The starting design is a minibinder of 70 residues, modelled as two helices lying against FliN, a flagellar motor switch protein from Cellvibrio. Every structure here is computed, and every effect on binding comes from a calculation rather than an experiment.

The target sequence: MDTNVNSKEVSNIELDNLEPLSLGGKIVDSSKIALIQDVSVSLDVCIGSANVTVAELFELRKNSVLKLNAPSDAPVDLLLNGKVIARGNLVLVDENFGIQITDILD

The starting binder: SRRRRIRKFEAQIRALTELIEQAQRALRALRASGGPGAADLIDTVRLMIVIFKIIRAIVREKLREARAQQ

Here is the predicted structure of the unmutated complex.
Amino acid sequence: MDTNVNSKEVSNIELDNLEPLSLGGKIVDSSKIALIQDVSVSLDVCIGSANVTVAELFELRKNSVLKLNAPSDAPVDLLLNGKVIARGNLVLVDENFGIQITDILD
Amino acid sequence: SRRRRIRKFEAQIRALTELIEQAQRALRALRASGGPGAADLIDTVRLMIVIFKIIRAIVREKLREARAQQ
């Protein structure tokens, strides 16, 4: 298992080496996984959001500070194609951000 | 070709449906038996199911688009 915490690495390496695929041969028919291994998906990590009025949006400029709705110590969301699938802690992996998954959602 | 892409998407949807069913059966068995370490494996299988369902939805949309092209 290489790294799951780098969003740039949502490529073929993660799909080929993900823990579920390694366990998949014991739980599910791994020959069927081969049929979908080249399907591209997007992983994003969301640390928060803000609701603003259009007036507030037009007031933004360089050096503006926008407060997000999440506390700084709150878990961040992991999204697969825009749908939250997990939450976890924002961490550092080498020189990159990563996510340490702590909760899995339905 | 469009026809070849449609057959590929249909096969992928069938495979994903079977993978989801297999994972759901495994999840039920894990919850019924319990034991040390079952919670981590349950979480792994839950994540597999979510991922497979999302991939299936993506492929279903691609199939819908391919069928609508003329």
């Amino acid at each position: 298992m290489d790294t799951n915490v780098n969003s740039k690495e949502v490529s073929n390496i993660e799909l080929d080496n993900l823990e579920p695929l390694s366990l998949g041969g014991k739980i599910v028919d791994s020959s069927k996984i081969a049929l979908i291994q080249d399907v591209s998906v997007s992983l994003d990590v969301c640390i928060g959001s803000a609701n603003v009025t259009v007036a507030e949006l037009f007031e933004l400029r360089k050096n503006s500070v926008l407060k997000l709705n999440a506390p700084s110590d709150a878990p961040v969301d992991l999204l697969l194609n825009g749908k939250v699938i997990a939450r976890g802690n924002l961490v550092l992996v080498d020189e990159n951000f990563g996510i340490q998954i702590t909760d899995i959602l339905d | 070709s469009r026809r070849r892409r449609i057959r590929k998407f249909e096969a992928q949807i069938r495979a994903l449906t079977e993978l989801i069913e297999q994972a759901q059966r495994a999840l039920r068995a894990l919850r019924a038996s319990g034991g040390p370490g079952a919670a981590d494996l349950i979480d792994t299988v839950r994540l597999m199911i979510v991922i497979f369902k999302i991939i299936r939805a993506i492929v279903r949309e691609k199939l819908r688009e391919a069928r609508a092209q003329q």

The binder's first helix runs along the target stretch from V28 to D38. Binder residues A15, L16 and L19 supply nonpolar packing, Q12 and Q22 hydrogen bond to the target backbone, and K8 and E18 form salt bridges with target D38 and K32. On the second helix, binder R46 meets target I104 and D106, while V50, I51, I54, I55 and I58 cover a largely hydrophobic surface that includes target V39, L80 and I85. Each mutant is made from the best design so far, the working design, and compared with it.

Do E to Q at position 18, L to Q at position 47 and I to L at position 58 together weaken or strengthen the binder's grip? They are predicted to weaken it greatly. The original side chains touch target K32, I104 and N81, respectively, but the mutant has no reliable pose from which to read new contacts. Losing a charge or putting a polar group against I104 could each be costly, though no single substitution can be blamed.

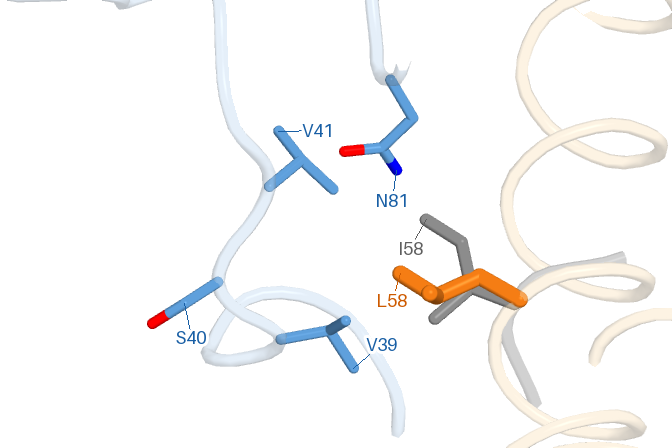
I to L at position 58 near target V39 and N81, with the old side chain gray, the new one orange and target residues blue. Dashes in these pictures mark polar contacts in a single prediction; the discussion ignores those that don't recur across predictions.

Do I to L at position 51 and I to V at position 55 weaken the interaction? Yes, the predicted interaction is weaker. Binder position 51 still rests on target L80 and position 55 on target V39. Leucine branches differently and valine is shorter, so the fit may be less snug, but the contacts reveal no clear cause.

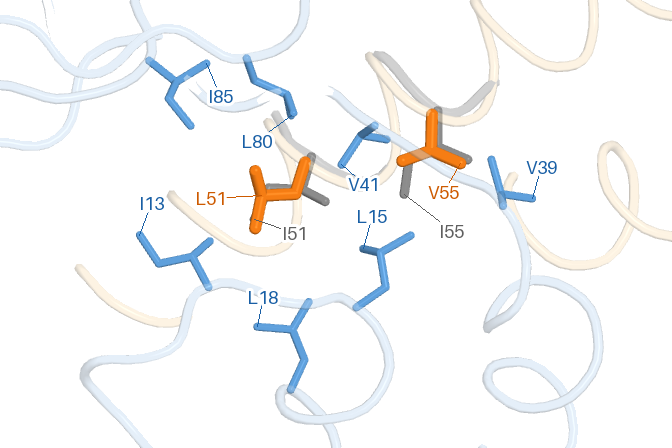
I to L at position 51 and I to V at position 55, with target V39, L80 and I85.

Do K to R at position 8 and L to I at position 41 undermine what the working design does well? No, the mutant keeps pace in the prediction and is not adopted. Arginine preserves the positive charge and the salt bridge to target D38. Binder L41 only grazes target L23 and I27, so little seems lost when isoleucine makes no lasting contact.

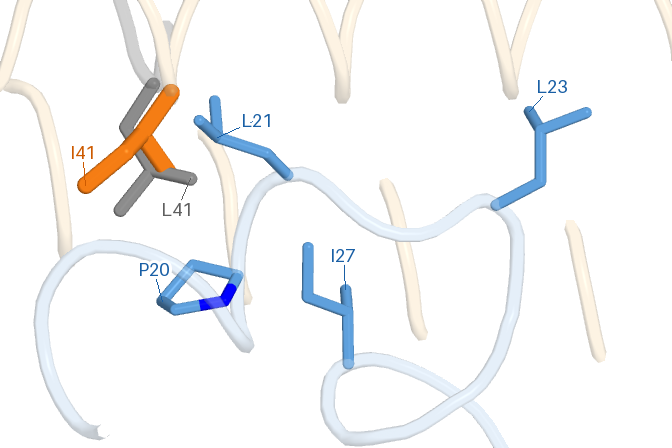
L to I at position 41, with target L23 and I27.

Good or bad for binding: V to I at position 50 with I to T at position 54? Good, by the calculation, and both are carried forward. Binder I50 keeps valine's contacts with target I85 and D106, and its extra carbon may fill that space better. The smaller, more polar T54 stays on target L80 but leaves K83, while binder L47 slips off target I104. Either substitution could be responsible for the gain.

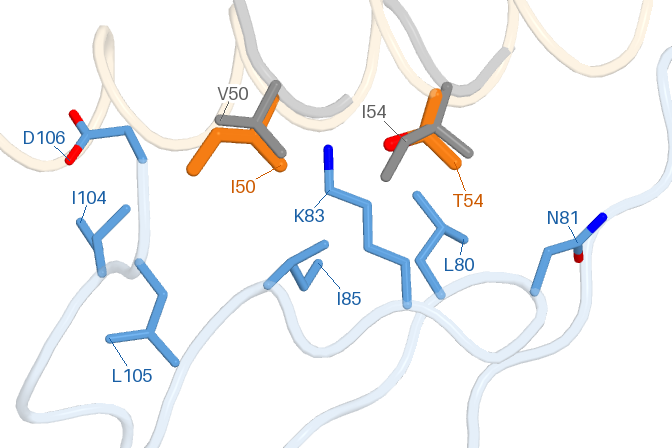
V to I at position 50 and I to T at position 54, with target L80, K83, I85 and D106.

Does the mutant with A to Y at position 15 bind less or more avidly than the working design? Less avidly, the model predicts. Alanine sits against target K32 and L35. Tyrosine also reaches I33 and I36 and hydrogen bonds to the backbone of D29, but the pose shifts: binder L19 loses target K32 and I33, and binder Q22 loses target V28. The ring appears to win its contacts at its neighbors' expense.

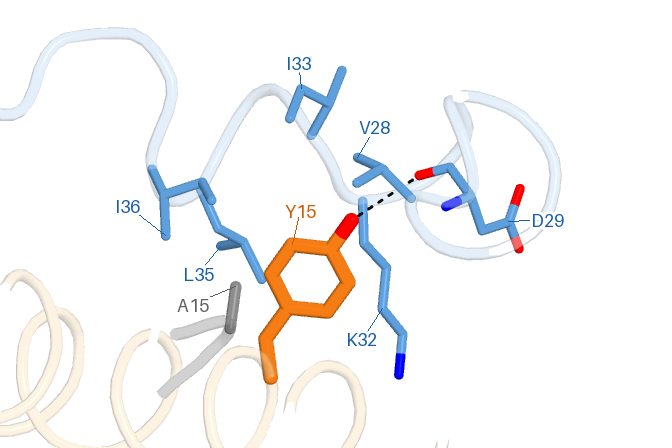
A to Y at position 15, with target D29, K32, I33, L35 and I36.

Is the grip looser or firmer with A to E at position 26, R to E at position 46 and V to L at position 59? Far looser, as computed. Binder E26 settles against target I27, and L59 keeps valine's contact with target V39. Binder E46, however, loses the arginine's packing and backbone hydrogen bond at target I104 and its salt bridge to D106. Placing a negative charge near that aspartate is the likeliest culprit, although it is not tested alone.

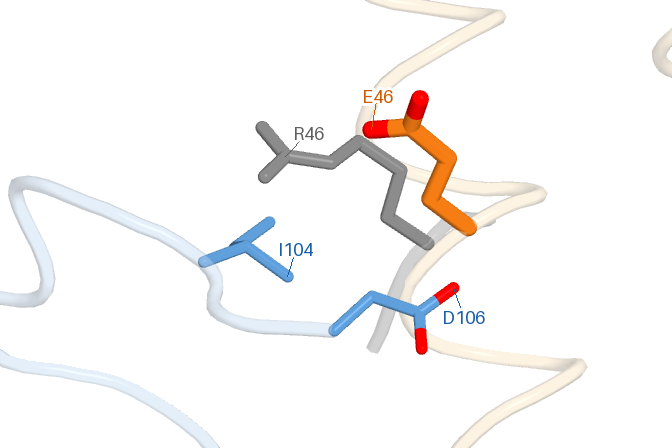
R to E at position 46, with target I104 and D106.

Does Q to E at position 69 weaken the interaction? No, predicted binding is essentially unaffected, and the working design stays. Neither side chain holds a contact with the target from this far end of the second helix, which probably explains why the added charge matters so little.

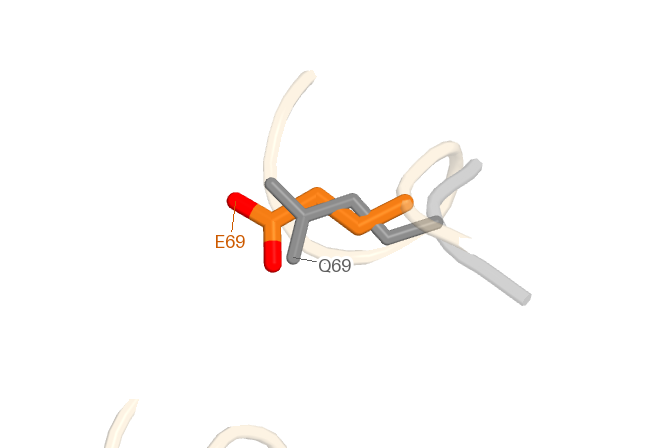
Q to E at position 69, with no target residue near enough to draw.

Does L to W at position 16 undermine the working design? Yes, severely, according to the prediction. Tryptophan lies against target I36 as leucine does, but binder Q12 loses its packing on that residue and binder L19 loses target I33. New contacts elsewhere do not compensate. The large indole ring probably crowds the first helix's approach to the target.

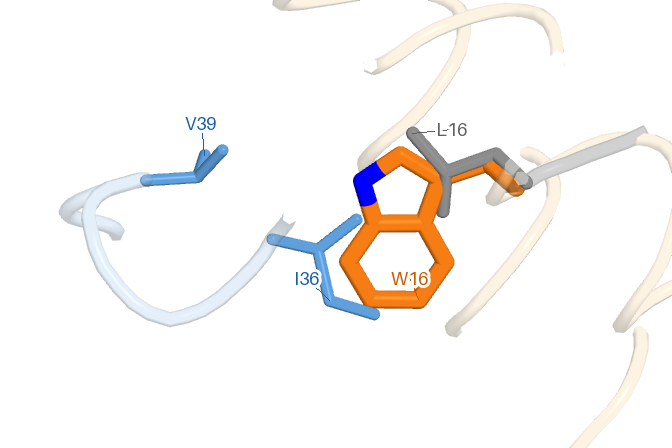
L to W at position 16, with target I36 and V39.

Is R to Q at position 46 good or bad for binding? Very bad, in the model. Glutamine keeps none of arginine's contacts with target I104 and D106, and binder D43 also comes away from I104. Since even a neutral replacement is so costly on its own, the site seems to need a long, positive side chain.

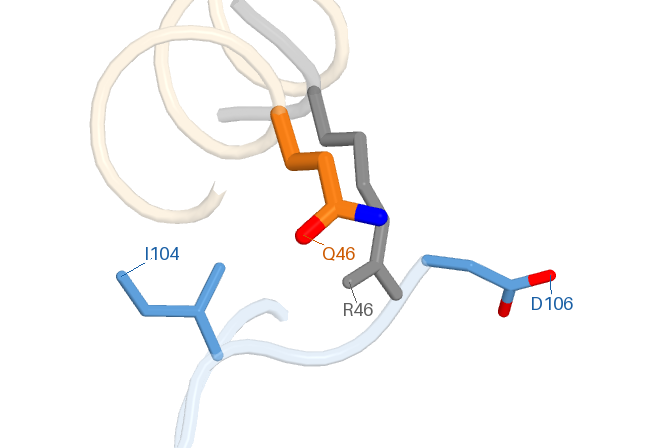
R to Q at position 46, with target I104 and D106.

With A to T at position 11, does the binder hold on less or more avidly? More avidly, it is predicted, so T11 joins the working design. Threonine, like alanine, only brushes target L35. Binder L47 regains target I104, but that also happens in neutral and much weaker mutants, so the contacts leave this gain unexplained.

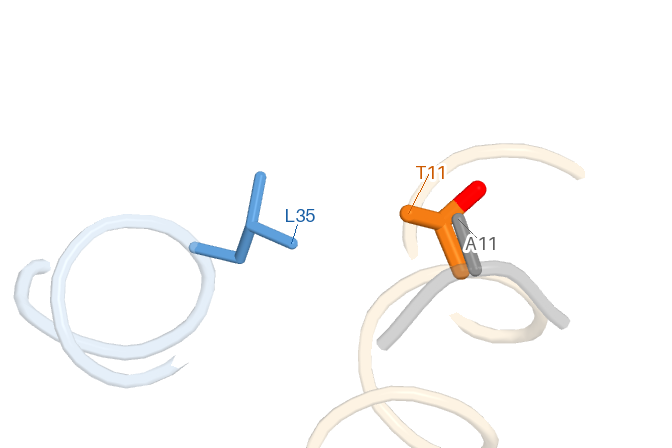
A to T at position 11, with target L35.

Do L to A at position 16, L to A at position 41 and I to V at position 58 weaken or strengthen the grip? They strengthen the computed grip, and all three are kept. Neither alanine has a stable target contact, but binder L19 now reaches target I36, which L16 has vacated. Binder V58 lies on target V39 instead of N81, binder T54 picks up N81, and binder I51 leaves target L80. Smaller side chains may let the helices settle more comfortably, though the credit belongs to the set.

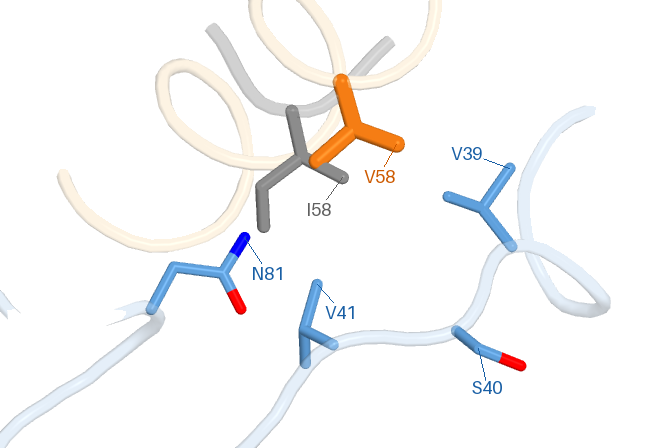
I to V at position 58, with target V39 and N81.

Does R to K at position 46 weaken the interaction? Yes, the modelled interaction weakens, though less than with glutamine earlier. Lysine retains the hydrogen bond and packing at target I104 and the salt bridge to D106. It also packs against D106, while binder I50 loses that contact. Charge and length apparently do much of the job, and arginine's broad guanidinium group may offer better geometry.

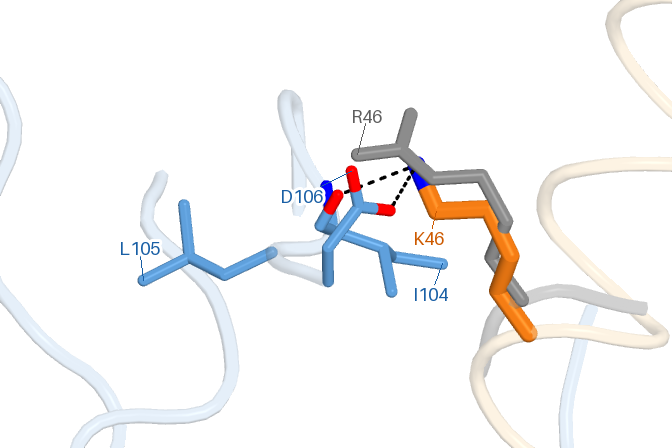
R to K at position 46, with target I104 and D106.

Do I to Y at position 55 and V to W at position 59 undermine the working design's fit? Yes, the prediction is much poorer. Binder I55 lies against target I36 and V39, and binder V59 against V39. With both aromatics in place, no trustworthy pose emerges, which suggests that this patch lacks room for the pair.

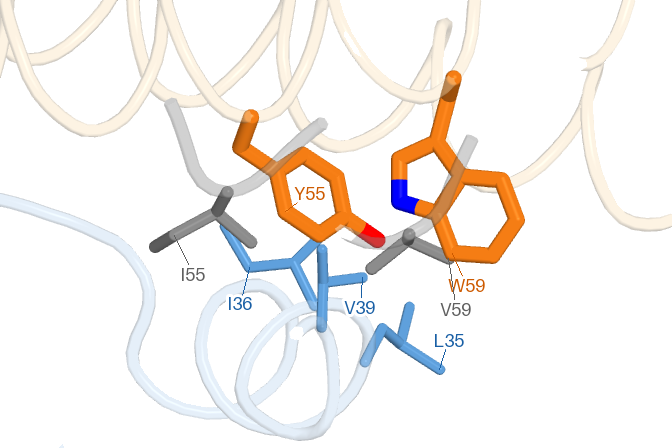
I to Y at position 55 and V to W at position 59, with target L35, I36 and V39.

Good or bad for binding: E to L at position 18? Neither, by the calculation, so the glutamate stays. Leucine gives up the salt bridge to target K32 and packs against that residue instead. Lysine has a long hydrocarbon stem, and nonpolar contact with it may be worth about as much as the charge pair.

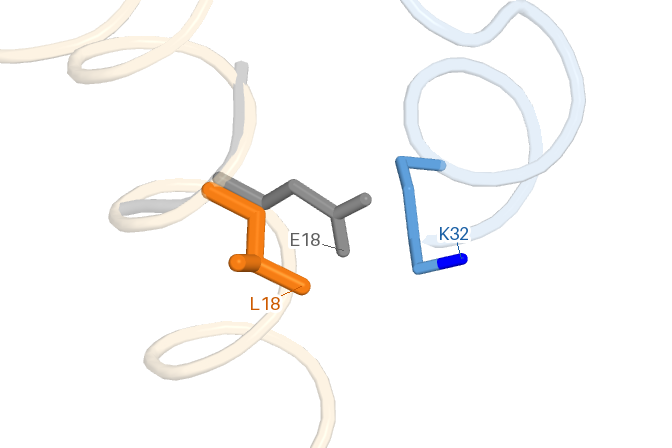
E to L at position 18, with target K32.

Does the mutant with I to T at position 55 bind less or more avidly? About equally, the model says, and it is not carried forward. Threonine branches at the same carbon as isoleucine and still touches target I36 and V39. This tolerance hints that position 51 was the problem when it changed alongside position 55, although the working design has since moved on.

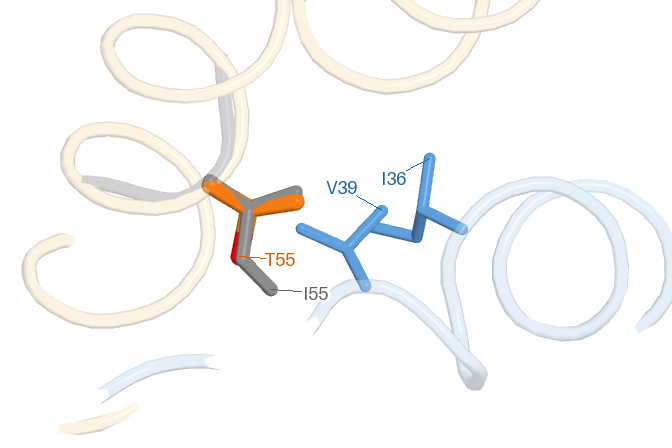
I to T at position 55, with target I36 and V39.

Do D to S at position 43 and T to S at position 44 loosen or tighten the grip? They are expected to loosen it. Binder D43 packs against target I104, which serine scarcely reaches, and position 44 has no regular target contact either way. Binder R46 loses its salt bridge to target D106, and binder I50 loses D106 too. The aspartate may help position the arginine, but the two substitutions are not separated.

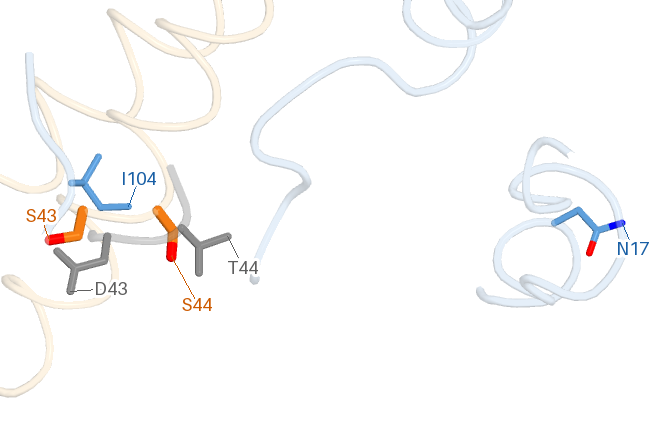
D to S at position 43 and T to S at position 44, with target N17 and I104.

Do Q to W at position 12 and L to I at position 19 weaken the interaction? Yes, the predicted loss is large. Tryptophan stays on target I36 but lacks glutamine's hydrogen bond to the backbone of L35. Isoleucine keeps none of leucine's contacts with target V28, K32, I33 and I36. The pose shifts, and binder I55 leaves target I36 and V39. Either bulk at 12 or altered branching at 19 could have unseated the helix.

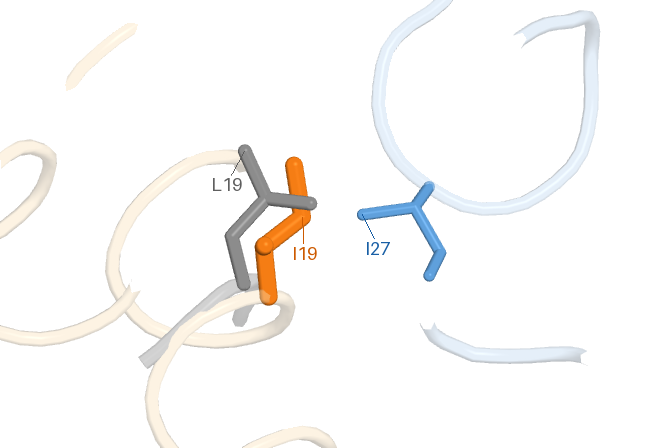
L to I at position 19 near target I27, with the old binder laid onto the new pose.

The best design overall carries A to T at position 11, L to A at 16 and 41, V to I at 50, I to T at 54 and I to V at 58. Its predicted binding is far better than the start's, and its interface is modelled with confidence.

The final sequence: SRRRRIRKFETQIRAATELIEQAQRALRALRASGGPGAADAIDTVRLMIIIFKTIRAVVREKLREARAQQ

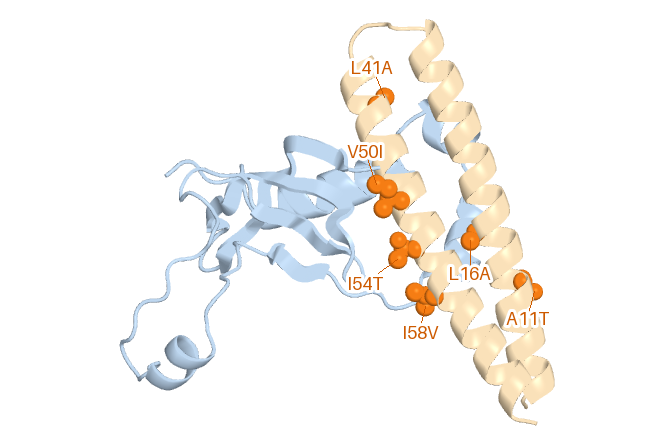
The final complex, with the target pale blue, the binder pale orange and side chains that differ from the start as orange spheres.

Against this target, the predictions most clearly favor arginine at binder position 46, where it engages target I104 and D106, perhaps supported by binder D43. On the first helix they favor keeping L19 against the target's V28 to I36 stretch and Q12 at the backbone of L35, though those two were only changed together. Small side chains suit binder positions 15 and 16, and threonine is preferred to alanine at 11. On the second helix, the favored set is compact and branched: I50 on target I85, T54 on L80, and I55, V58 and V59 around V39.

Binder position 18 accepts glutamate or leucine, 55 accepts threonine, and 8, 41 and 69 appear forgiving. The changes to avoid, by these predictions, are removing the positive charge at 46 and forcing large aromatic rings into 15, 16, or 55 and 59 together.